# Reading a minibinder's interface with Pam3 gp18, variant by variant

The target is the cyanophage baseplate Pam3 plug gp18 domain-containing protein from Enterobacteriaceae.

Target sequence: MKVIPLKQFPRQSFSVVLENSLYELSLKECNGIMAVTVVRDGETIVSNRRAVAGAPVIPSRYLNSGNFFILTNNDALPYYTEFEGSNVFVWMTNEEIDNA

Starting minibinder, 78 residues: NNSAFEGNGLGITYKVSVEDIIMVFRRIVREDPKYSLEEARAKIAEYEQLMKLQGVSKKEIRRVLKELRDAFEEAKAQ

Predicted structure:
């Protein structure tokens, strides 16, 4: 499991290489929720999906590798004011997910 | 370069707007009356490096840094 640090901003984007794929992520605040966009190796696989605590970010139909999760205290709704606090963004391999 | 931009050693390059930098910093200093000068200097240095890595012009960086310093001083004068 890899912790991916988020910045405490209502809108941020970044790139990270995971399991030999380039992931471009964007997190945007919208009316009290965070929306996540994932581009993998130039393909948009998630567009403006509502972040939900403990739920996989990438839909199963696009999986051929690990996934992202936002962990929170007591499954509170993820929100940017907590990105440097209680909200933890993680990458988990398929093996780690299967053993969780 | 600097660990604030390395993203926990993962080589992460962040992109945020300069207007969000100003807005977020103003909230931090207004909402925390015990926010120290040392904390403010560290956060401002972090934002400066973030802007440099994003290719923000030197002129715009100086403008933003002035706004951040002024926001801290204004909050401390309250």
């Amino acid at each position: 499991m890899k912790v991916i640090p988020l910045k405490q901003f209502p809108r941020q984007s970044f790139s990270v290489v995971l399991e030999n794929s380039l992931y471009e992520l964007s997190l945007k605040e919208c009316n009290g929720i965070m929306a996540v966009t994932v581009v993998r190796d130039g393909e948009t696989i998630v567009s403006n999906r509502r972040a939900v605590a403990g739920a996989p970010v990438i839909p199963s139909r696009y999986l051929n590798s690990g996934n992202f999760f936002i962990l929170t205290n007591n499954d509170a709704l993820p929100y940017y004011t907590e990105f440097e606090g209680s909200n933890v963004f993680v990458w988990m391999t398929n093996e780690e997910i299967d053993n969780a | 370069n600097n660990s604030a931009f390395e993203g926990n050693g993962l080589g992460i390059t962040y992109k945020v707007s300069v207007e969000d930098i100003i807005m977020v910093f103003r909230r931090i200093v207004r909402e925390d009356p015990k926010y120290s000068l040392e904390e403010a200097r560290a956060k401002i240095a972090e934002y400066e490096q973030l802007m440099k890595l994003q290719g923000v012009s030197k002129k715009e960086i100086r403008r933003v840094l002035k706004e951040l310093r002024d926001a801290f001083e204004e909050a401390k004068a309250q």

None of these binders has been made or tested, so every structure and binding effect here is a computed prediction.

## 1. Y14E and K15N

In a binder loop, Y14 hydrogen-bonds to the backbone of target P5 and rests against P5, K7 and F14. Binder K15 pairs backbone to backbone with target S13. What would you expect from Y14E with K15N?

Prediction: Expect much weaker binding, with no reliable bound pose. Asparagine can still make backbone hydrogen bonds, so the likelier problem is swapping a well-packed aromatic ring for a charge. The start remains the working design.

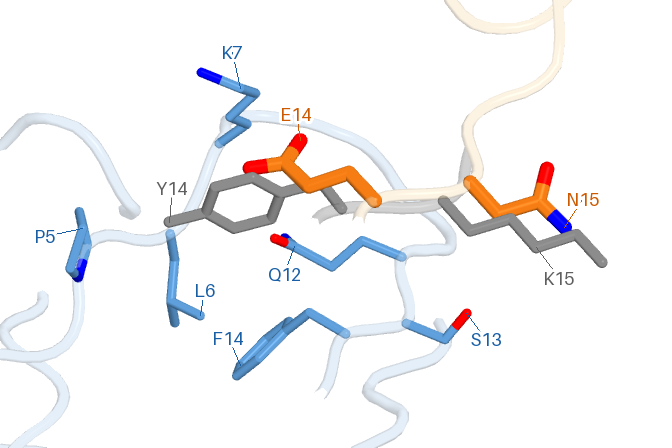
Y14E and K15N near target P5, K7, S13 and F14, with old side chains gray, new ones orange and target residues blue. Dashes in these pictures mark polar contacts in a single prediction; the discussion ignores those that don't recur across predictions.

## 2. E46I and L50F

On the binder's second helix, E46 forms a salt bridge with target K7, and L50 touches target F9. Following E46I and L50F, how does binding compare?

Prediction: The variant binds worse than the working design. Binder F50 still meets target F9, but I46 finds no steady partner, and binder K43 loses its bridge to target E84. Either the changed charge or the added bulk could be responsible.

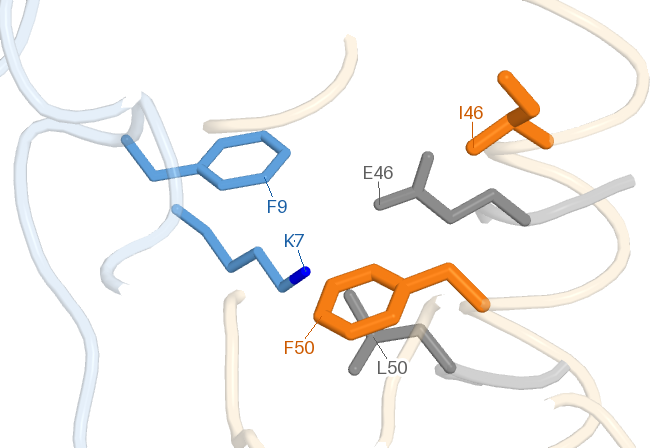
L50F and E46I beside target K7 and F9.

## 3. G7F and K43H

Binder loop residue G7 grazes target P5, while K43, on the second helix, pairs with target E84. What's the verdict on G7F with K43H?

Prediction: Unfavorable, with weaker binding. Binder F7 reaches target F9, but the salt bridges to target E84 and K7 disappear, and binder I12 leaves target V16. Replacing a flexible glycine may disturb the loop.

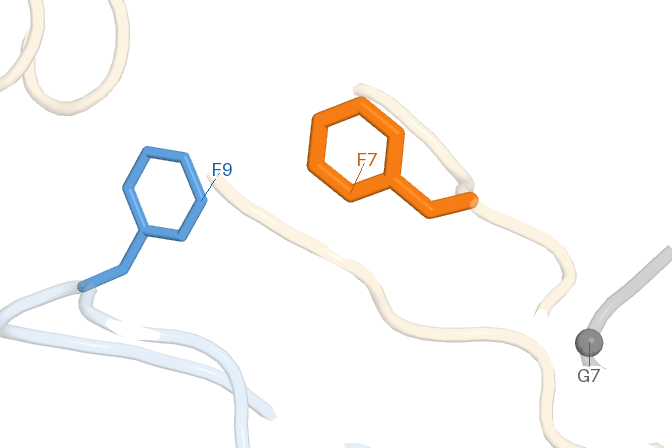
G7F next to target F9.

## 4. Y14W, D20A and E46F

Binder D20, on the first helix, touches target P10 and forms a salt bridge with R11. Binder Y14 and E46 both contact target K7. What should happen with Y14W, D20A and E46F?

Prediction: Expect a large loss of binding. No dependable complex emerges. An oversized ring in the loop and the missing charge opposite target R11 are both plausible causes.

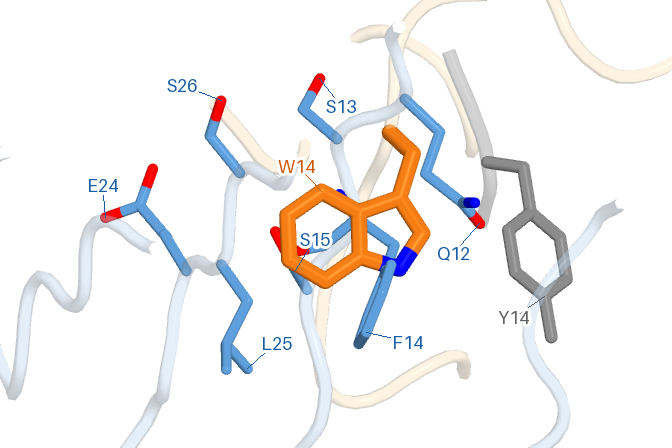
Y14W overlaid near target Q12, S13, F14 and L25.

## 5. A4P and K43M

Binder loop residue A4 brushes target K7, and binder K43 bridges to target E84. After A4P and K43M, how does the binder compare with the working design?

Prediction: It binds comparably, and the substitutions are not kept. The bridges to target E84 and K7 both vanish, while target F9 loses binder L50 and gains D20. Those bridges therefore look dispensable, and their loss alone probably doesn't explain variants 2 and 3.

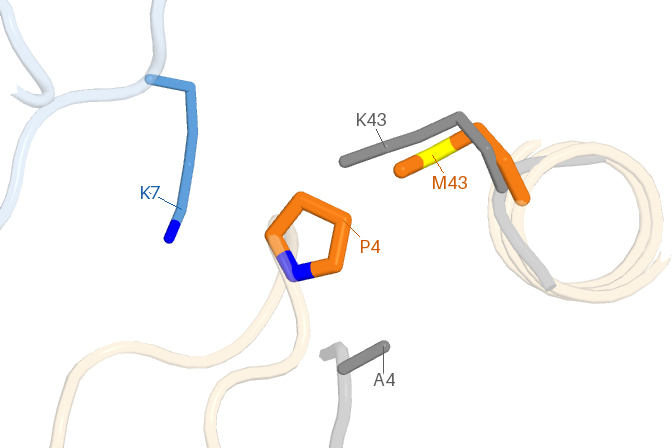
A4P and K43M with target K7.

## 6. E46Q and L50I

Binder E46 pairs with target K7, and binder L50 leans on target F9. What's the verdict on E46Q with L50I?

Prediction: Strongly unfavorable, with no trustworthy pose. Isoleucine branches close to the backbone and may fit this helix poorly, but its effect can't be separated from the lost charge.

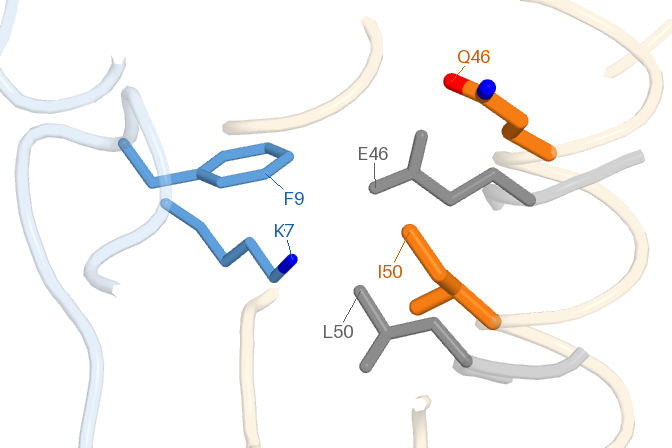
E46Q and L50I near target K7 and F9.

## 7. E6G and T13V

In the binder's opening loop, E6 has no steady target partner, and T13 skims target S13, F14 and S15. What would you expect from E6G with T13V?

Prediction: Expect much stronger binding. This becomes the working design, though the contacts don't explain why: G6 has no steady partner, V13 only skims the target, and binder I12 loses target V16. Perhaps valine favors an extended backbone beside the target's strand, or glycine eases a turn.

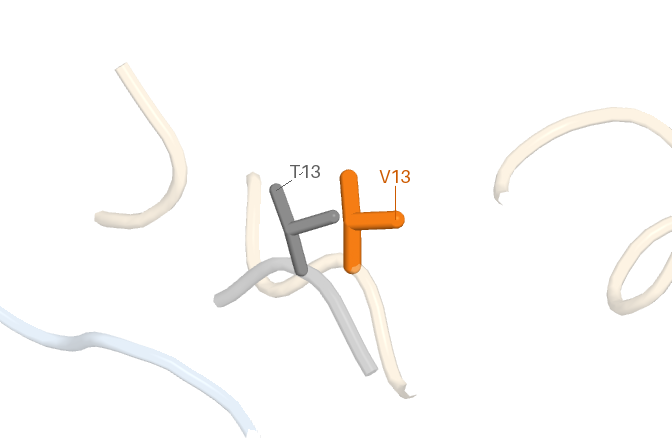
T13V, with no target residue near enough to draw.

## 8. N8S and Y14F

Binder loop residues N8 and Y14 hydrogen-bond to the target backbone at V3 and P5, respectively. Following N8S and Y14F, how does binding compare?

Prediction: The variant binds far worse than the working design. The new ring sits against target L6, K7 and F14, but both hydrogen bonds are gone. Phenylalanine lacks tyrosine's hydroxyl and serine is shorter than asparagine, so lost polar anchoring is a likely cause.

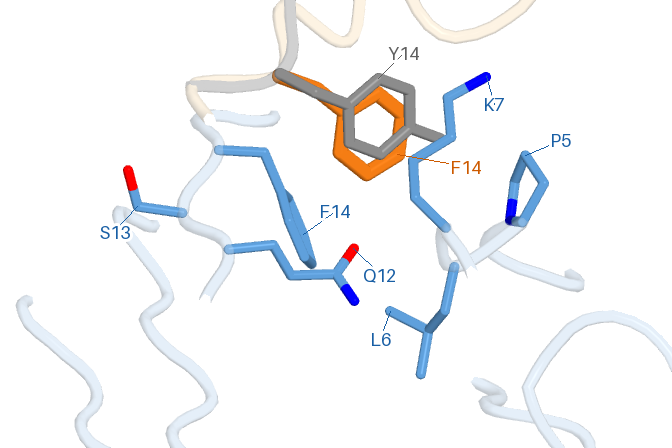
Y14F among target P5, L6, K7 and F14.

## 9. I21Y, R27M and K43D

On the binder's first helix, I21 touches target F9 and R27 hydrogen-bonds to target Y80. Binder K43 pairs with target E84. What's the verdict on I21Y, R27M and K43D?

Prediction: Very unfavorable, with no convincing bound arrangement. Tyrosine may crowd target F9, methionine cannot reproduce arginine's hydrogen bond, and aspartate may repel target E84.

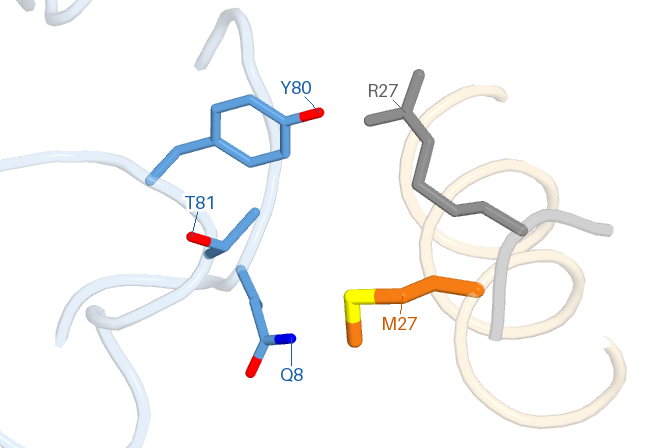
R27M overlaid near target Q8, Y80 and T81.

## 10. Y14F, D20S and R27K

Binder Y14, D20 and R27 make polar contacts with target P5, R11 and Y80, respectively. What should we expect from Y14F, D20S and R27K?

Prediction: Expect far weaker binding, with no reliable placement on the target. Each substitution removes or reshapes a polar group, so several anchors may weaken together.

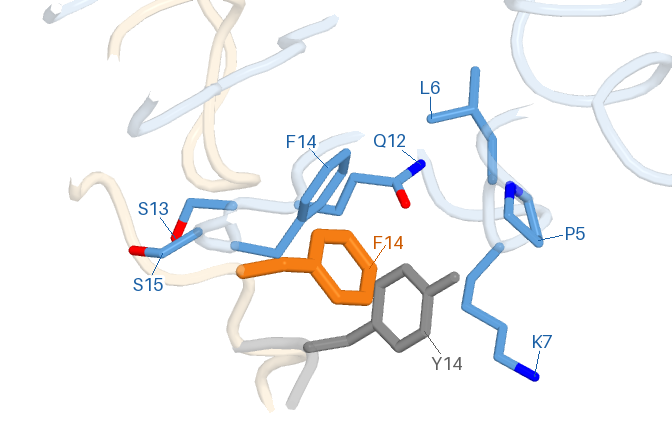
Y14F overlaid near target P5, K7 and F14.

## 11. K15E and V16E

Binder K15 bonds through its backbone to target S13, and its loop neighbor V16 nestles against target F9 and Q12. How does the binder fare with K15E and V16E?

Prediction: It binds much worse than the working design, and its pose is uncertain. Pressing a carboxylate against target F9 is probably costly, although the charge reversal next door may contribute.

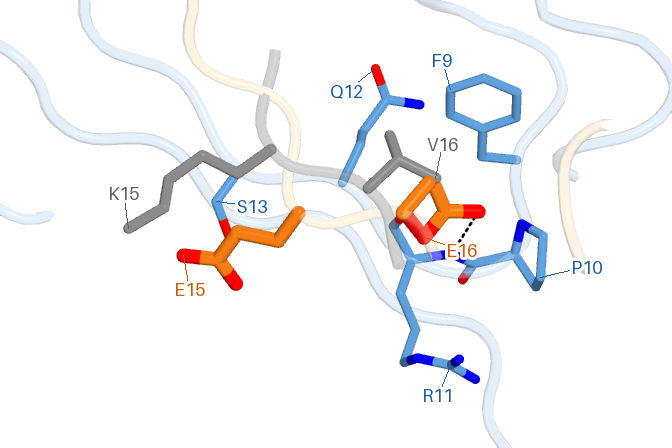
V16E and K15E beside target F9, Q12 and S13.

## 12. L50M, V56I and A71L

Binder L50 touches target F9. Binder V56, in a loop, and A71, on the third helix, have no steady target contacts. What's the verdict on L50M, V56I and A71L?

Prediction: Favorable. Binding improves, and all three join the working design. Binder M50 lies against target K7, and binder D20 picks up target F9. Flexible methionine may fit better, or the other two substitutions may firm up the binder's fold.

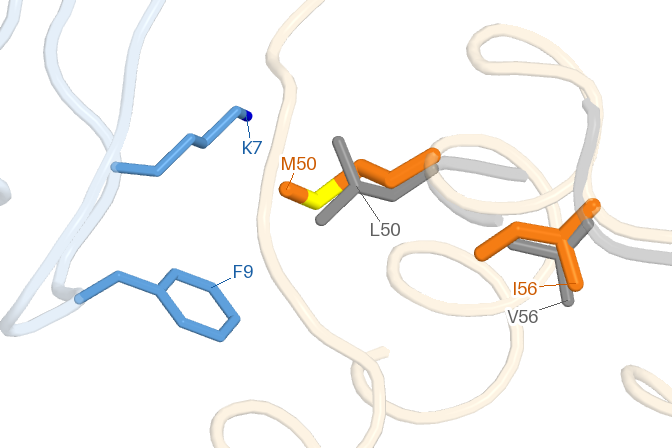
L50M and V56I with target K7 and F9.

## 13. F5V and D20N

Binder loop residue F5 makes no lasting target contact. Binder D20 touches target F9 and P10 and bridges to R11. What would you expect from F5V with D20N?

Prediction: Expect a steep drop in binding, with no credible pose. Asparagine keeps aspartate's size without its charge, which suggests the bridge to target R11 matters. A structural role for binder F5 is also possible.

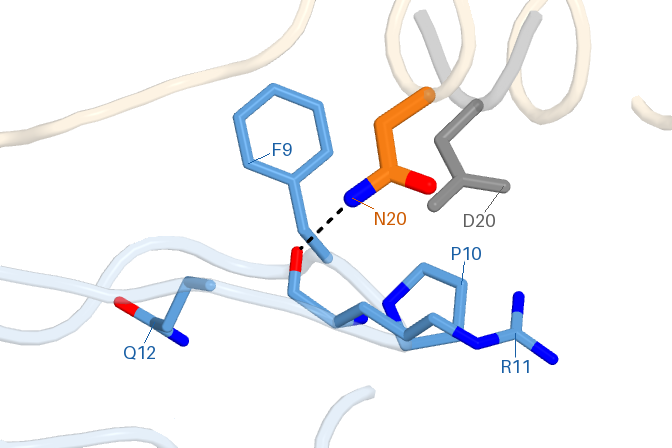
D20N near target F9, P10, R11 and Q12.

## 14. L10V and Y47W

Binder loop residue L10 touches target I4, and Y47, on the binder's second helix, meets target F9. Following L10V and Y47W, how does binding compare?

Prediction: The variant binds better and becomes the working design. V10 has no steady target contact, while W47 stays on target F9. Binder I12, V24 and R27 gain packing with target V16, Q8 and T81, respectively. Meanwhile, binder R27 loses its bond to target Y80, D20 leaves target F9, and M50 leaves target K7. The larger ring may reseat the helices, though the smaller loop residue could also help.

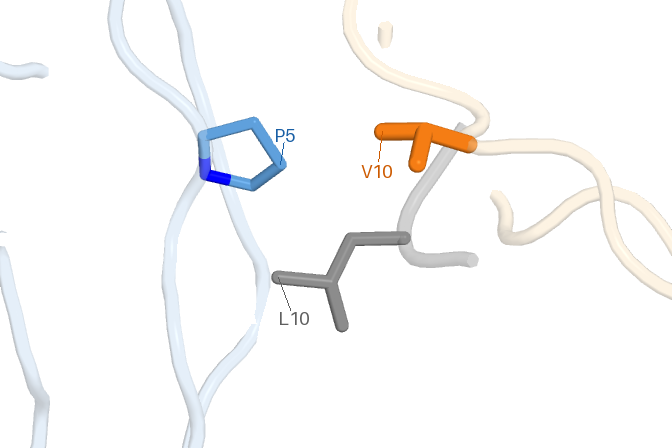
L10V near target P5.

## 15. Y14E, D20G and K34H

Binder Y14 lies against target P5, K7 and F14, and binder D20 pairs with target R11. Binder loop residue K34 bonds to target T81's backbone and bridges to E82. What's the verdict on Y14E, D20G and K34H?

Prediction: Heavily unfavorable, with no well-defined complex. Lost ring packing and charge pairing probably add up, and glycine may also loosen the first helix.

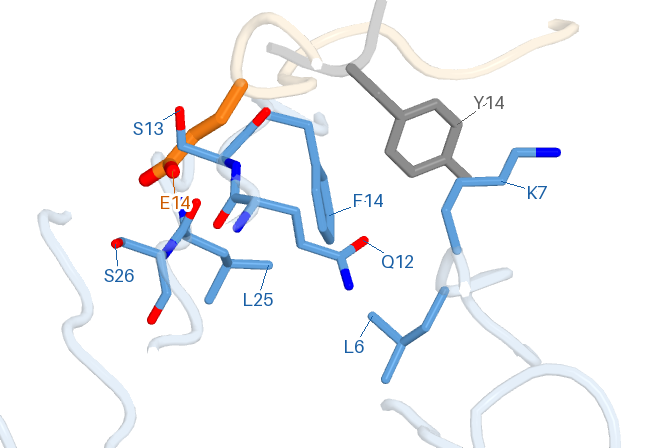
Y14E overlaid near target L6, K7 and F14.

## 16. Y14V, V24M and M50D

Binder Y14 bonds to target P5, V24 on the first helix touches target Q8 and F9, and binder M50 also meets F9. What should happen with Y14V, V24M and M50D?

Prediction: Expect much weaker binding. Binder M24 reaches target F9, P10 and Y80, and binder D50 bridges to target K7, but binder V14 retains only K7. The new contacts apparently can't make up for the lost tyrosine or the lost methionine packing.

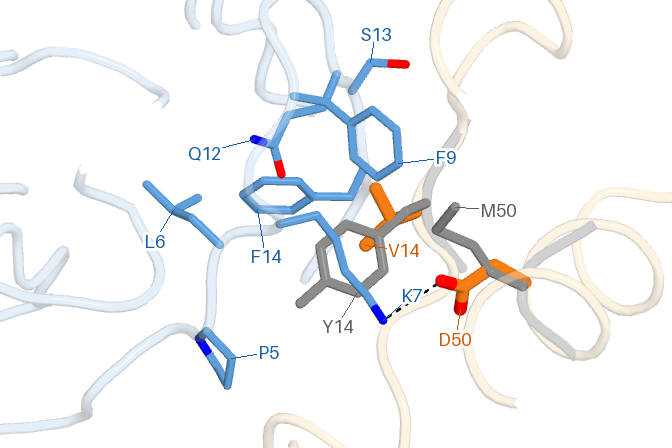
Y14V and M50D among target P5, K7, F9 and F14.

## 17. N1K and V16Y

N1, at the binder's tip, has no steady target partner, while binder V16 sits against target F9 and Q12. After N1K and V16Y, how does binding compare?

Prediction: The variant binds far worse than the working design. K1 remains unengaged. Y16 touches target K7, F9 and Q12, but the pose shifts, breaking binder V24, R27 and K34 contacts with target Q8, T81 and E82, respectively. The ring probably needs more room than this site offers.

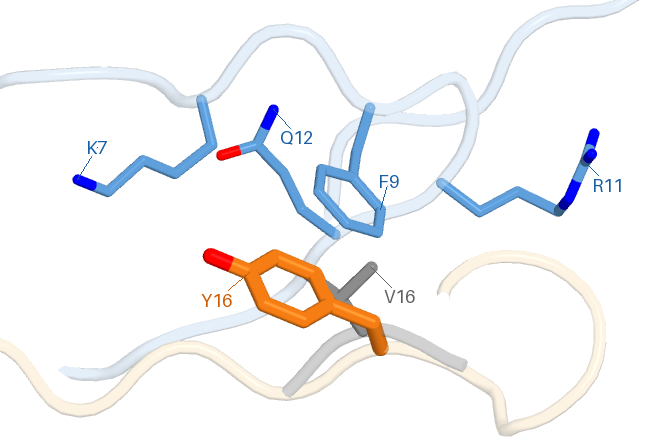
V16Y beside target K7, F9, R11 and Q12.

## What this target wants from a binder

Variant 14 ranks best overall, with far better predicted binding than the start. It carries E6G, L10V, T13V, Y47W, L50M, V56I and A71L.

Final sequence: NNSAFGGNGVGIVYKVSVEDIIMVFRRIVREDPKYSLEEARAKIAEWEQMMKLQGISKKEIRRVLKELRDLFEEAKAQ

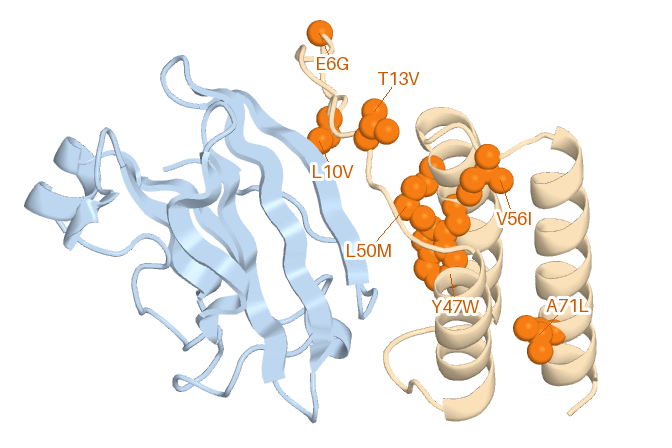
The final complex, with the target pale blue, the binder pale orange and side chains that differ from the start as orange spheres.

The predictions favor a binder loop lying along the target's Q12 to V16 stretch. It has a hydrophobic I12, a backbone hydrogen bond from position 15, a compact nonpolar residue at 16, and tyrosine at 14, which both packs and bonds to target P5's backbone. They also favor aspartate at binder position 20, opposite target R11. Every variant replacing binder Y14, V16 or D20 fares far worse, although each carries other substitutions too.

Around target F9, the models favor a hydrophobic cradle of binder V16, I21, V24, W47 and M50, with M23 against target P10. Polar residues line the edge: binder R27 and Y35 hydrogen-bond to target Q8, and binder K34 engages target T81 and E82. The salt bridges from binder K43 and E46 seem less important, though no variant replacing E46 holds up. The G6 and V13 pair is worth keeping for its large predicted gain, despite little direct contact.

The predictions argue against acidic residues at the binder's packing positions 14, 16 and 50, a bulky ring at 16, and removing the charge at 20. They also caution against trading an existing anchor for new contacts elsewhere.